# A nanobody against Wag31, step by step

The target is the cell wall synthesis protein Wag31 from Mycolicibacterium sp. GF69.

Target sequence: MADLERQLAEPRDAHDPGAGRHRLTAEEVHNVAFSKPPLFKRGYDEDEVDAFLERVETTLRDPSAAGGLKPADLDGLTFSKPPIGKRGYNEDEVDSFLRLIEIELTQRS

Starting nanobody, numbered sequentially along the chain: QVQLQESGGGLVQAGGSLRLSCAASGYTVSNIKMGWYRQAPGKEREFVAAIFGGGVTIYADSVKGRFTISRDNAKNTVYLQMNSLKPEDTAVYYCAATVSRSDSTDYWGQGTQVTVSS

Every structure and every effect on binding described here comes from computation, not experiment.

## CDR3 and the neighboring loops

We begin in the binder's CDR3, with arginine in place of Ser100. The design is more likely to bind, by the model, and becomes the current lead. Either side chain only grazes the target's Ala33, so the benefit may be indirect. Elsewhere, the binder's Lys33 settles against Ala33, its Asp61 pairs with the target's Arg99, and its Asp103 backbone hydrogen-bonds to the target's Lys36.

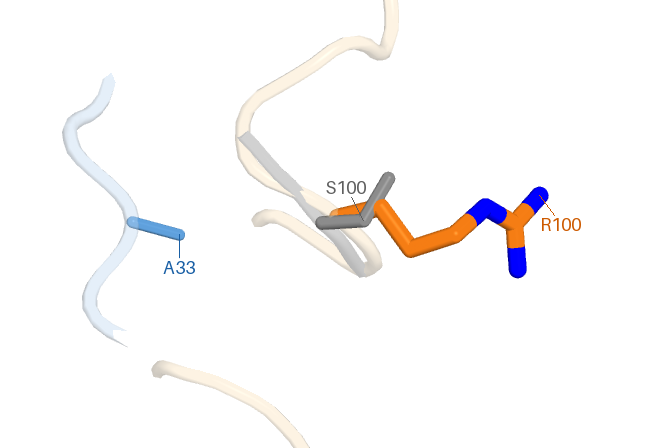
Arginine in place of Ser100 near Ala33, with the old side chain gray, the new one orange and the target's residues blue. Each close-up shows one of several predicted models, with close polar atoms joined by dashes; the discussion ignores those that don't recur across predictions.

In CDR1 we put methionine in place of Lys33, and the calculation strongly disfavors it. The lysine rests on the target's Ala33 and forms a salt bridge with its Glu93. Methionine has similar reach but no charge, and the model finds no convincing complex, which suggests that the ion pair matters.

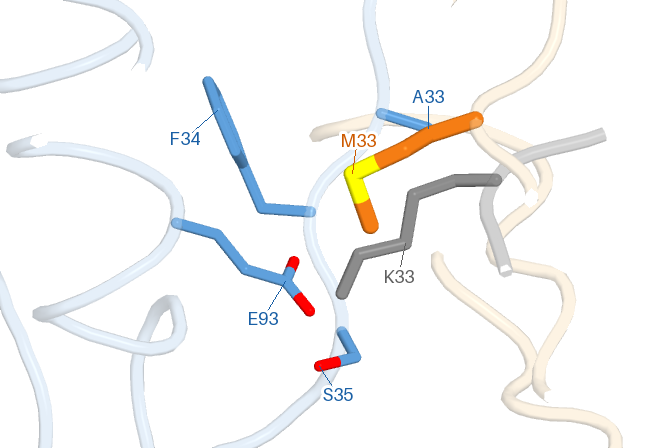
Methionine in place of Lys33, with the target's Ala33, Phe34, Ser35 and Glu93.

With glycine in place of the binder's Asp106, the design is much less likely to bind, by the model. The aspartate lies against the target's Ser35 and hydrogen-bonds to the backbone of its Lys36. Glycine has no side chain for either job and may also loosen the loop. No reliable pose emerges.

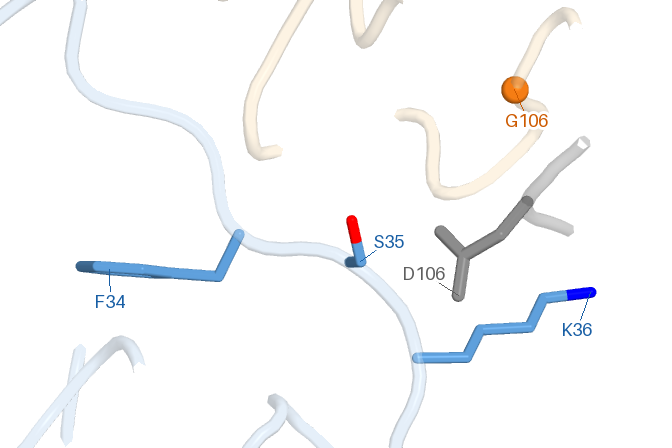
Glycine in place of Asp106, with the target's Phe34, Ser35 and Lys36.

The next step, tyrosine in place of Phe52 in CDR2, is disfavored by the calculation. Phenylalanine sits against the target's Val32 and Phe97. Tyrosine keeps Val32 and gains packing and a hydrogen bond at the target's Ala33, but it gives up Phe97, and the binder's Lys33 loses its own contact with Ala33. The new polar bond apparently does not repay the lost hydrophobic packing.

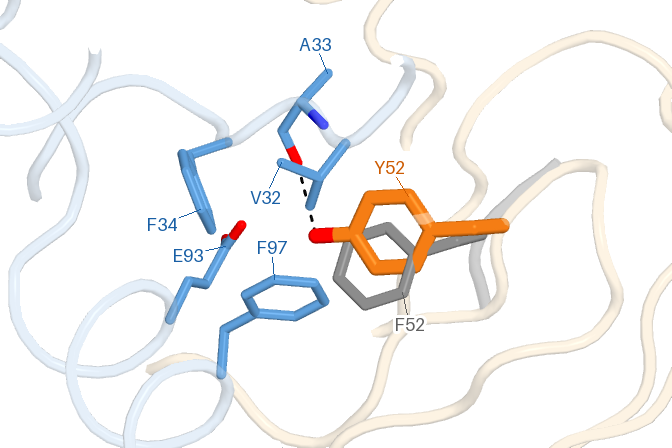
Tyrosine in place of Phe52, with the target's Val32, Ala33, Phe34, Glu93 and Phe97.

What about leucine in place of the binder's Lys33? By the model, binding is far less likely, and the complex cannot be placed with confidence. Like methionine, leucine offers a hydrocarbon surface but no partner for the charge on the target's Glu93.

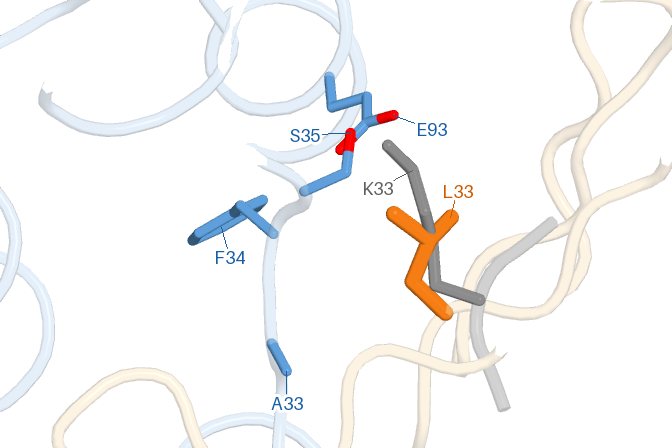
Leucine in place of Lys33, with the target's Ala33, Phe34, Ser35 and Glu93.

## CDR3 and the target's Glu46, Asp47 and Asp50

Leucine in place of the binder's Asp103 is heavily disfavored by the calculation. The aspartate reaches the target's Lys36 through a backbone hydrogen bond, which leucine could in principle keep, yet no dependable pose remains. The contacts do not explain this, though a bulky, greasy side chain may upset the loop.

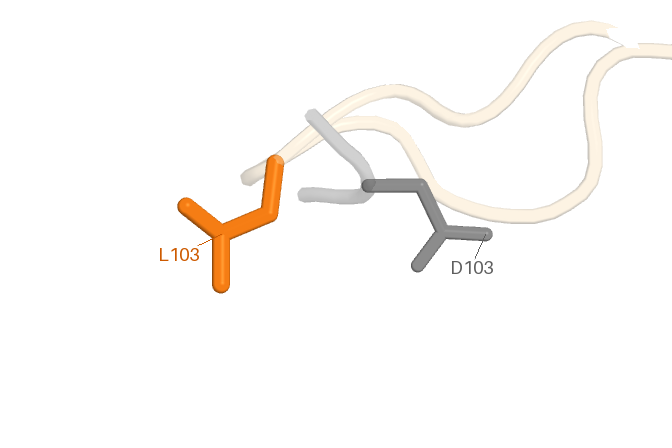
Leucine in place of Asp103, with no target residue close enough to be drawn.

Next door, we put arginine in place of Ser102. The calculation favors it, and this is now the current lead. Serine has no lasting contact, whereas arginine forms salt bridges with the target's Asp47 and Asp50 and hydrogen-bonds to the backbone of its Glu46. A long, positive side chain seems well matched to this acidic patch. The binder's Asp103 also changes partners, pairing with the target's Lys86 but coming close to the like charge of Glu46.

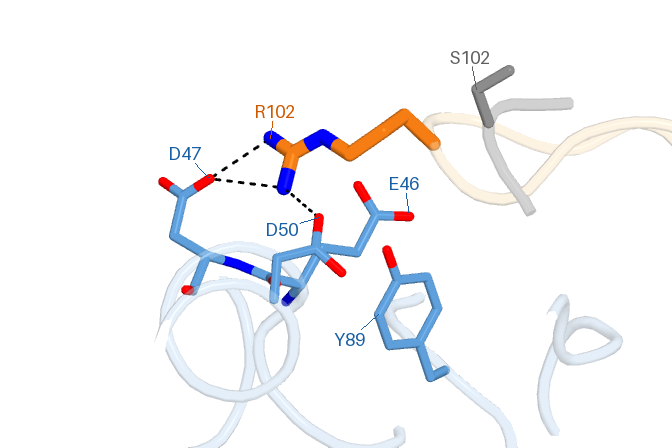
Arginine in place of Ser102, with the target's Glu46, Asp47, Asp50 and Tyr89.

Three binder replacements now come together: leucine in place of Lys33, alanine in place of Gly54 and isoleucine in place of Val99. The model rates this design much less likely to bind and gives it no trustworthy pose. Gly54 only brushes the target, and Val99 has no regular contact. Since Leu33 alone had the same effect earlier, removing the salt bridge to the target's Glu93 could be enough, and we cannot judge the other two replacements.

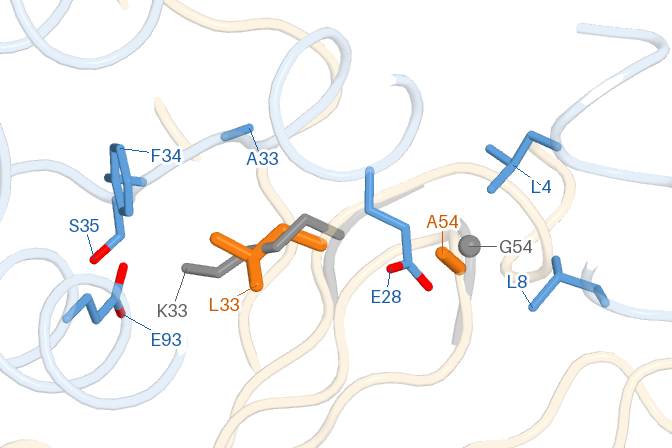
Leucine in place of Lys33 and alanine in place of Gly54, with target residues including Glu28, Ala33 and Glu93.

Serine in place of the binder's Asp103 makes binding more likely, by the model, and we carry it forward. The aspartate's salt bridge to the target's Lys86 goes, but so does its like-charge encounter with Glu46, and the backbone at 103 now bonds to the target's Lys36. Relief of that repulsion is a plausible reason. Taken with the leucine result, this suggests that the position suits a small, polar, neutral residue.

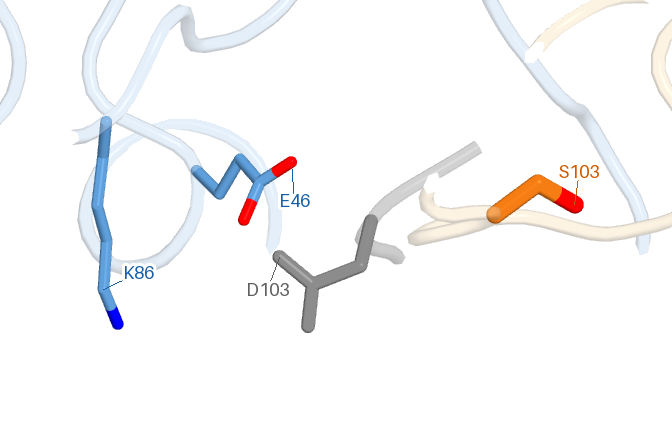
Serine in place of Asp103, with the target's Glu46 and Lys86.

## Around the target's Val29 to Lys36

On the current lead, we revisit methionine in place of Lys33. It is disfavored by the calculation, though less severely than before. This time the complex holds, and methionine keeps the packing on the target's Ala33 while losing the salt bridge to Glu93. That points to the charge as lysine's contribution, with the reworked CDR3 perhaps cushioning its loss.

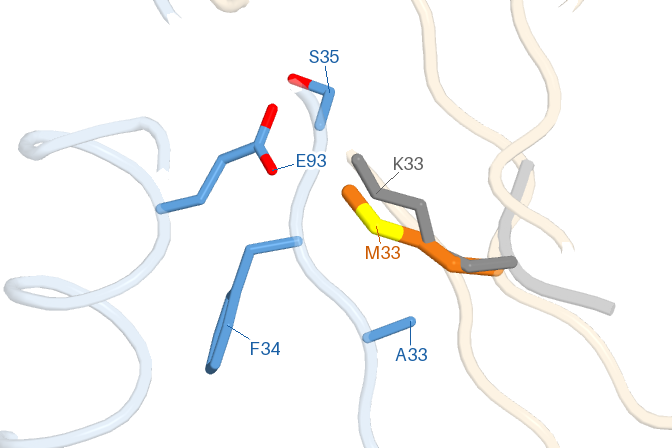
Methionine in place of Lys33, with the target's Ala33, Phe34, Ser35 and Glu93.

Glycine in place of the binder's Arg101 leaves the design far less likely to bind, by the model. This arginine hydrogen-bonds to the target's backbone at Val29, His30 and Val32, pairs with its Asp50 and leans on its Tyr89. Glycine keeps none of this. The pose shifts, and the binder's Arg102 loses its salt bridges too, so Arg101 appears to anchor the loop.

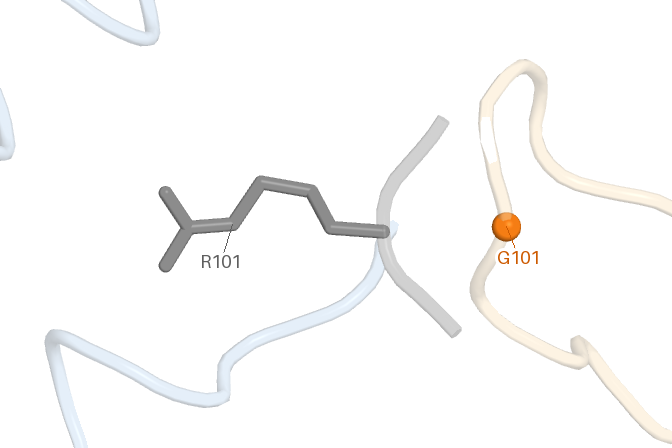
Glycine in place of Arg101, with the old binder laid onto the new pose and no target residue close enough to be drawn.

## CDR2 and CDR3 along the target's helices and loops

This step gives the binder glutamate in place of Gly54, leucine in place of Ile58 and arginine in place of Asp106. The calculation strongly disfavors the set and finds no convincing complex. Ile58 normally fits against the target's Glu93, Ser96, Phe97 and Leu100, and leucine branches differently. Arginine cannot accept the hydrogen bond that Asp106 takes from the target's backbone, and the glutamate could be repelled by the target's Glu28. Any of these might contribute.

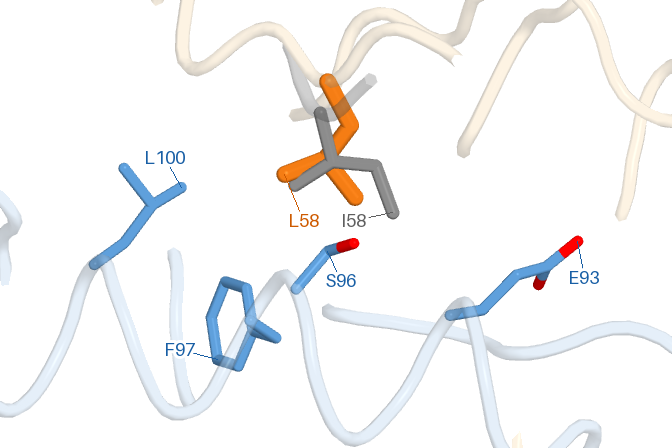
Leucine in place of Ile58, with the target's Glu93, Ser96, Phe97 and Leu100.

Another combination puts valine in place of the binder's Gly55, serine in place of Ile58 and tyrosine in place of Asp106. Binding is much less likely, by the model, with no reliable pose. Gly55 has no contact to lose, but serine removes most of the hydrophobic bulk at 58, and tyrosine puts a large ring where a small acid meets the target's Ser35 and Lys36. Their effects cannot be separated.

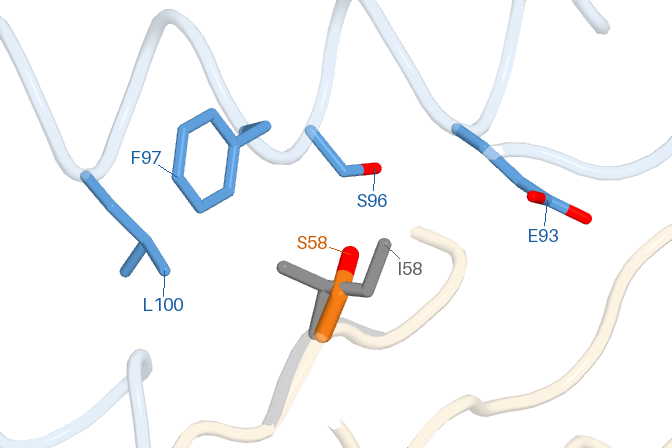
Serine in place of Ile58, with the variant laid onto the earlier design's pose beside the target's Glu93, Ser96, Phe97 and Leu100.

With proline in place of the binder's Ser104, the calculation is essentially indifferent, and the current lead stays. Serine just skims the target's Lys36, while proline nestles against its Phe34, Ser35, Lys36 and Tyr89. Meanwhile, the binder's Arg101 loses its hydrogen bonds to the target's Val29 and Val32 and its packing on Tyr89. Gains and losses may cancel.

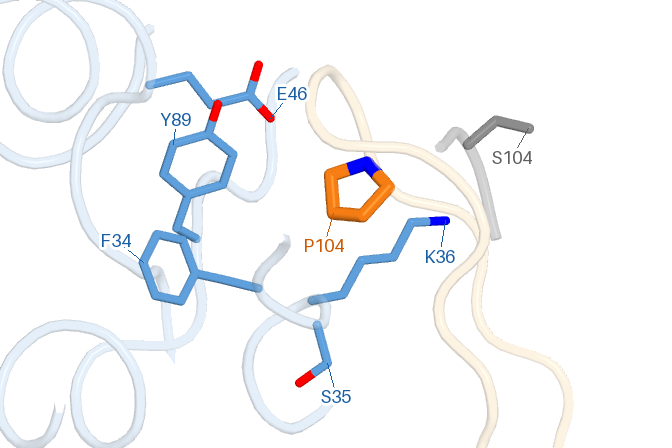
Proline in place of Ser104, with the old binder laid onto the new pose beside the target's Phe34, Ser35, Lys36, Glu46 and Tyr89.

The calculation sharply disfavors methionine in place of the binder's Thr98. Threonine lightly touches the target's Ala33, Phe34 and Ser35. Methionine presses on Ser35, and the binder's Asp106 loses its packing there. Crowding is a possible cause, although the contacts alone hardly explain so large an effect.

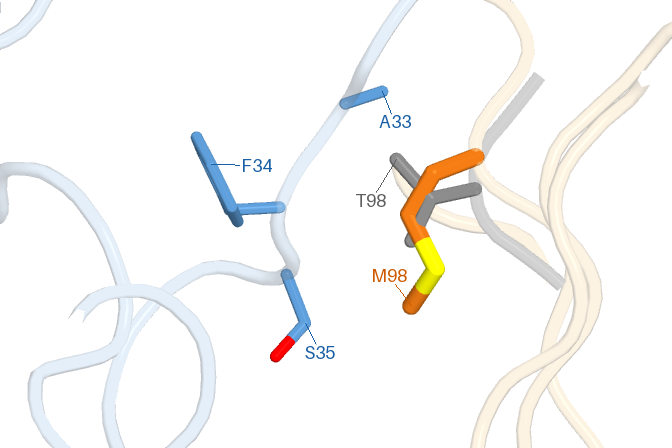
Methionine in place of Thr98, with the target's Ala33, Phe34 and Ser35.

Leucine in place of the binder's Gly54 leaves the design about as likely to bind, by the model, and is not kept. Glycine only grazes the target's Glu28, whereas leucine lies against both Glu27 and Glu28. There is room here, but a hydrophobic group probably gains little from acidic neighbors.

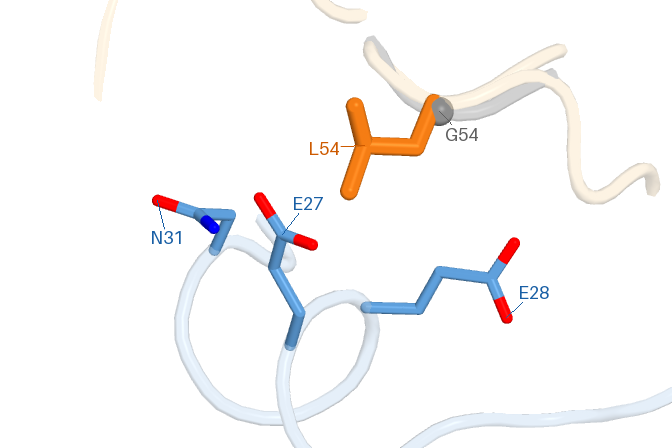
Leucine in place of Gly54, with the target's Glu27, Glu28 and Asn31.

We now combine serine in place of the binder's Gly54, aspartate in place of Gly55 and lysine in place of Arg102. The calculation shows no real preference, so the current lead stands. Positions 54 and 55 still make little or no contact. Lysine reproduces arginine's packing on the target's Glu46 and its salt bridges to Asp47 and Asp50, suggesting that either positive side chain can serve.

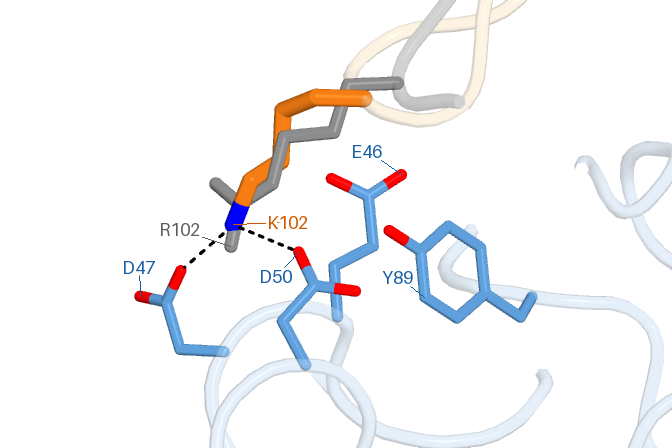
Lysine in place of Arg102, with the target's Glu46, Asp47, Asp50 and Tyr89.

Glutamine in place of the binder's Tyr59 is neither favored nor disfavored by the calculation, and we leave it behind. Tyrosine's backbone hydrogen bond to the target's Ser96 gives way to faint contact with Ser96 and Arg99. Neither that bond nor the ring seems to count for much.

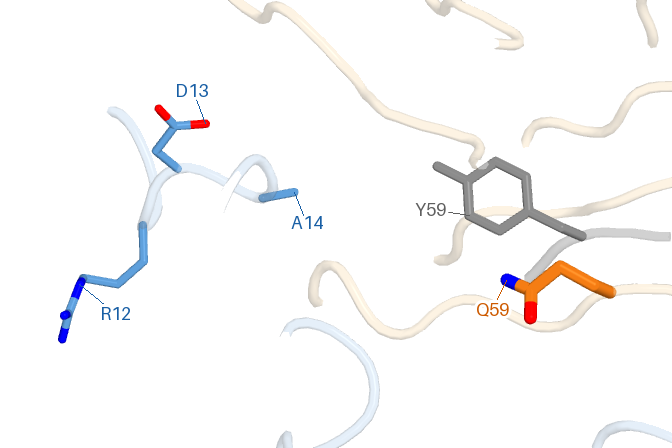
Glutamine in place of Tyr59, with the target's Arg12, Asp13 and Ala14.

Then come isoleucine in place of the binder's Met34, leucine in place of Val99 and proline in place of Ser104. Together they make binding more likely, by the model, and the design becomes the current lead. Positions 34 and 99 have no lasting target contact before or after, and proline here only skims the target's Lys36, as serine did. The contacts do not explain the gain. The loops may be better supported from within, but proline alone changed little, and no single replacement can take the credit.

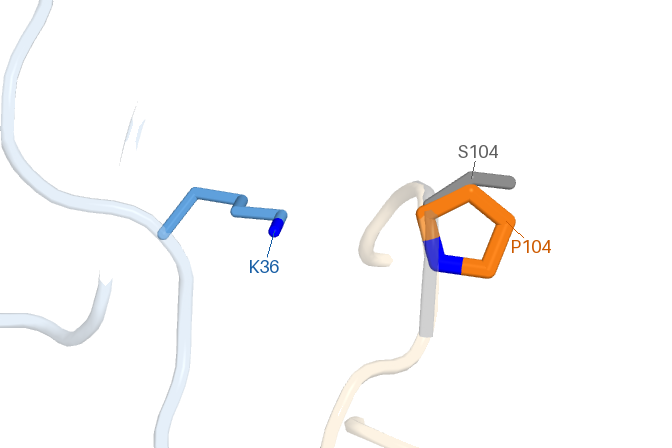
Proline in place of Ser104, with the target's Lys36.

## What the target wants from a binder

That design is the best overall. It carries Ile34, Leu99, Arg100, Arg102, Ser103 and Pro104, has a confidently predicted interface, and is far more likely to bind than the starting nanobody, by the model.

Final sequence: QVQLQESGGGLVQAGGSLRLSCAASGYTVSNIKIGWYRQAPGKEREFVAAIFGGGVTIYADSVKGRFTISRDNAKNTVYLQMNSLKPEDTAVYYCAATLRRRSPTDYWGQGTQVTVSS

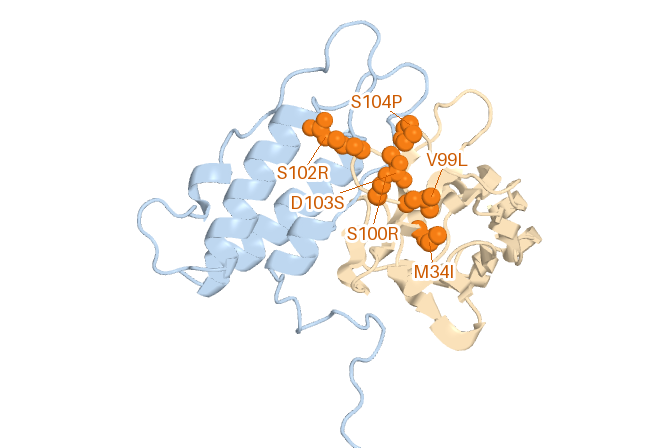
The whole final complex, with the target pale blue, the binder pale orange and the side chains that differ from the start as orange spheres.

The predictions favor positive charge aimed at the target's acids. On the binder, that means lysine at 33 for the target's Glu93, arginine at 101 for Asp50 and the backbone of Val29, His30 and Val32, and arginine or probably lysine at 102 for the patch of Glu46, Asp47 and Asp50. Arginine at 100 is also favored, with little direct contact.

Along the target's loop from Ala33 to Lys36, they favor compact polar side chains: the binder's Thr98, Ser103 and Asp106. Around the target's Phe97, the modelled interface relies on hydrophobic packing from the binder's Phe52 and Ile58, although Ile58 is never changed alone. The framework's Tyr37, Glu44 and Phe47 also make contact but go untested, while binder positions 54 and 59 tolerate some change.

The predictions argue against an uncharged residue at binder position 33, glycine at 101 or 106, a hydroxyl on the ring at 52, and added bulk at 98. At 103, they favor serine over both a greasy side chain and an acid that faces the target's Glu46.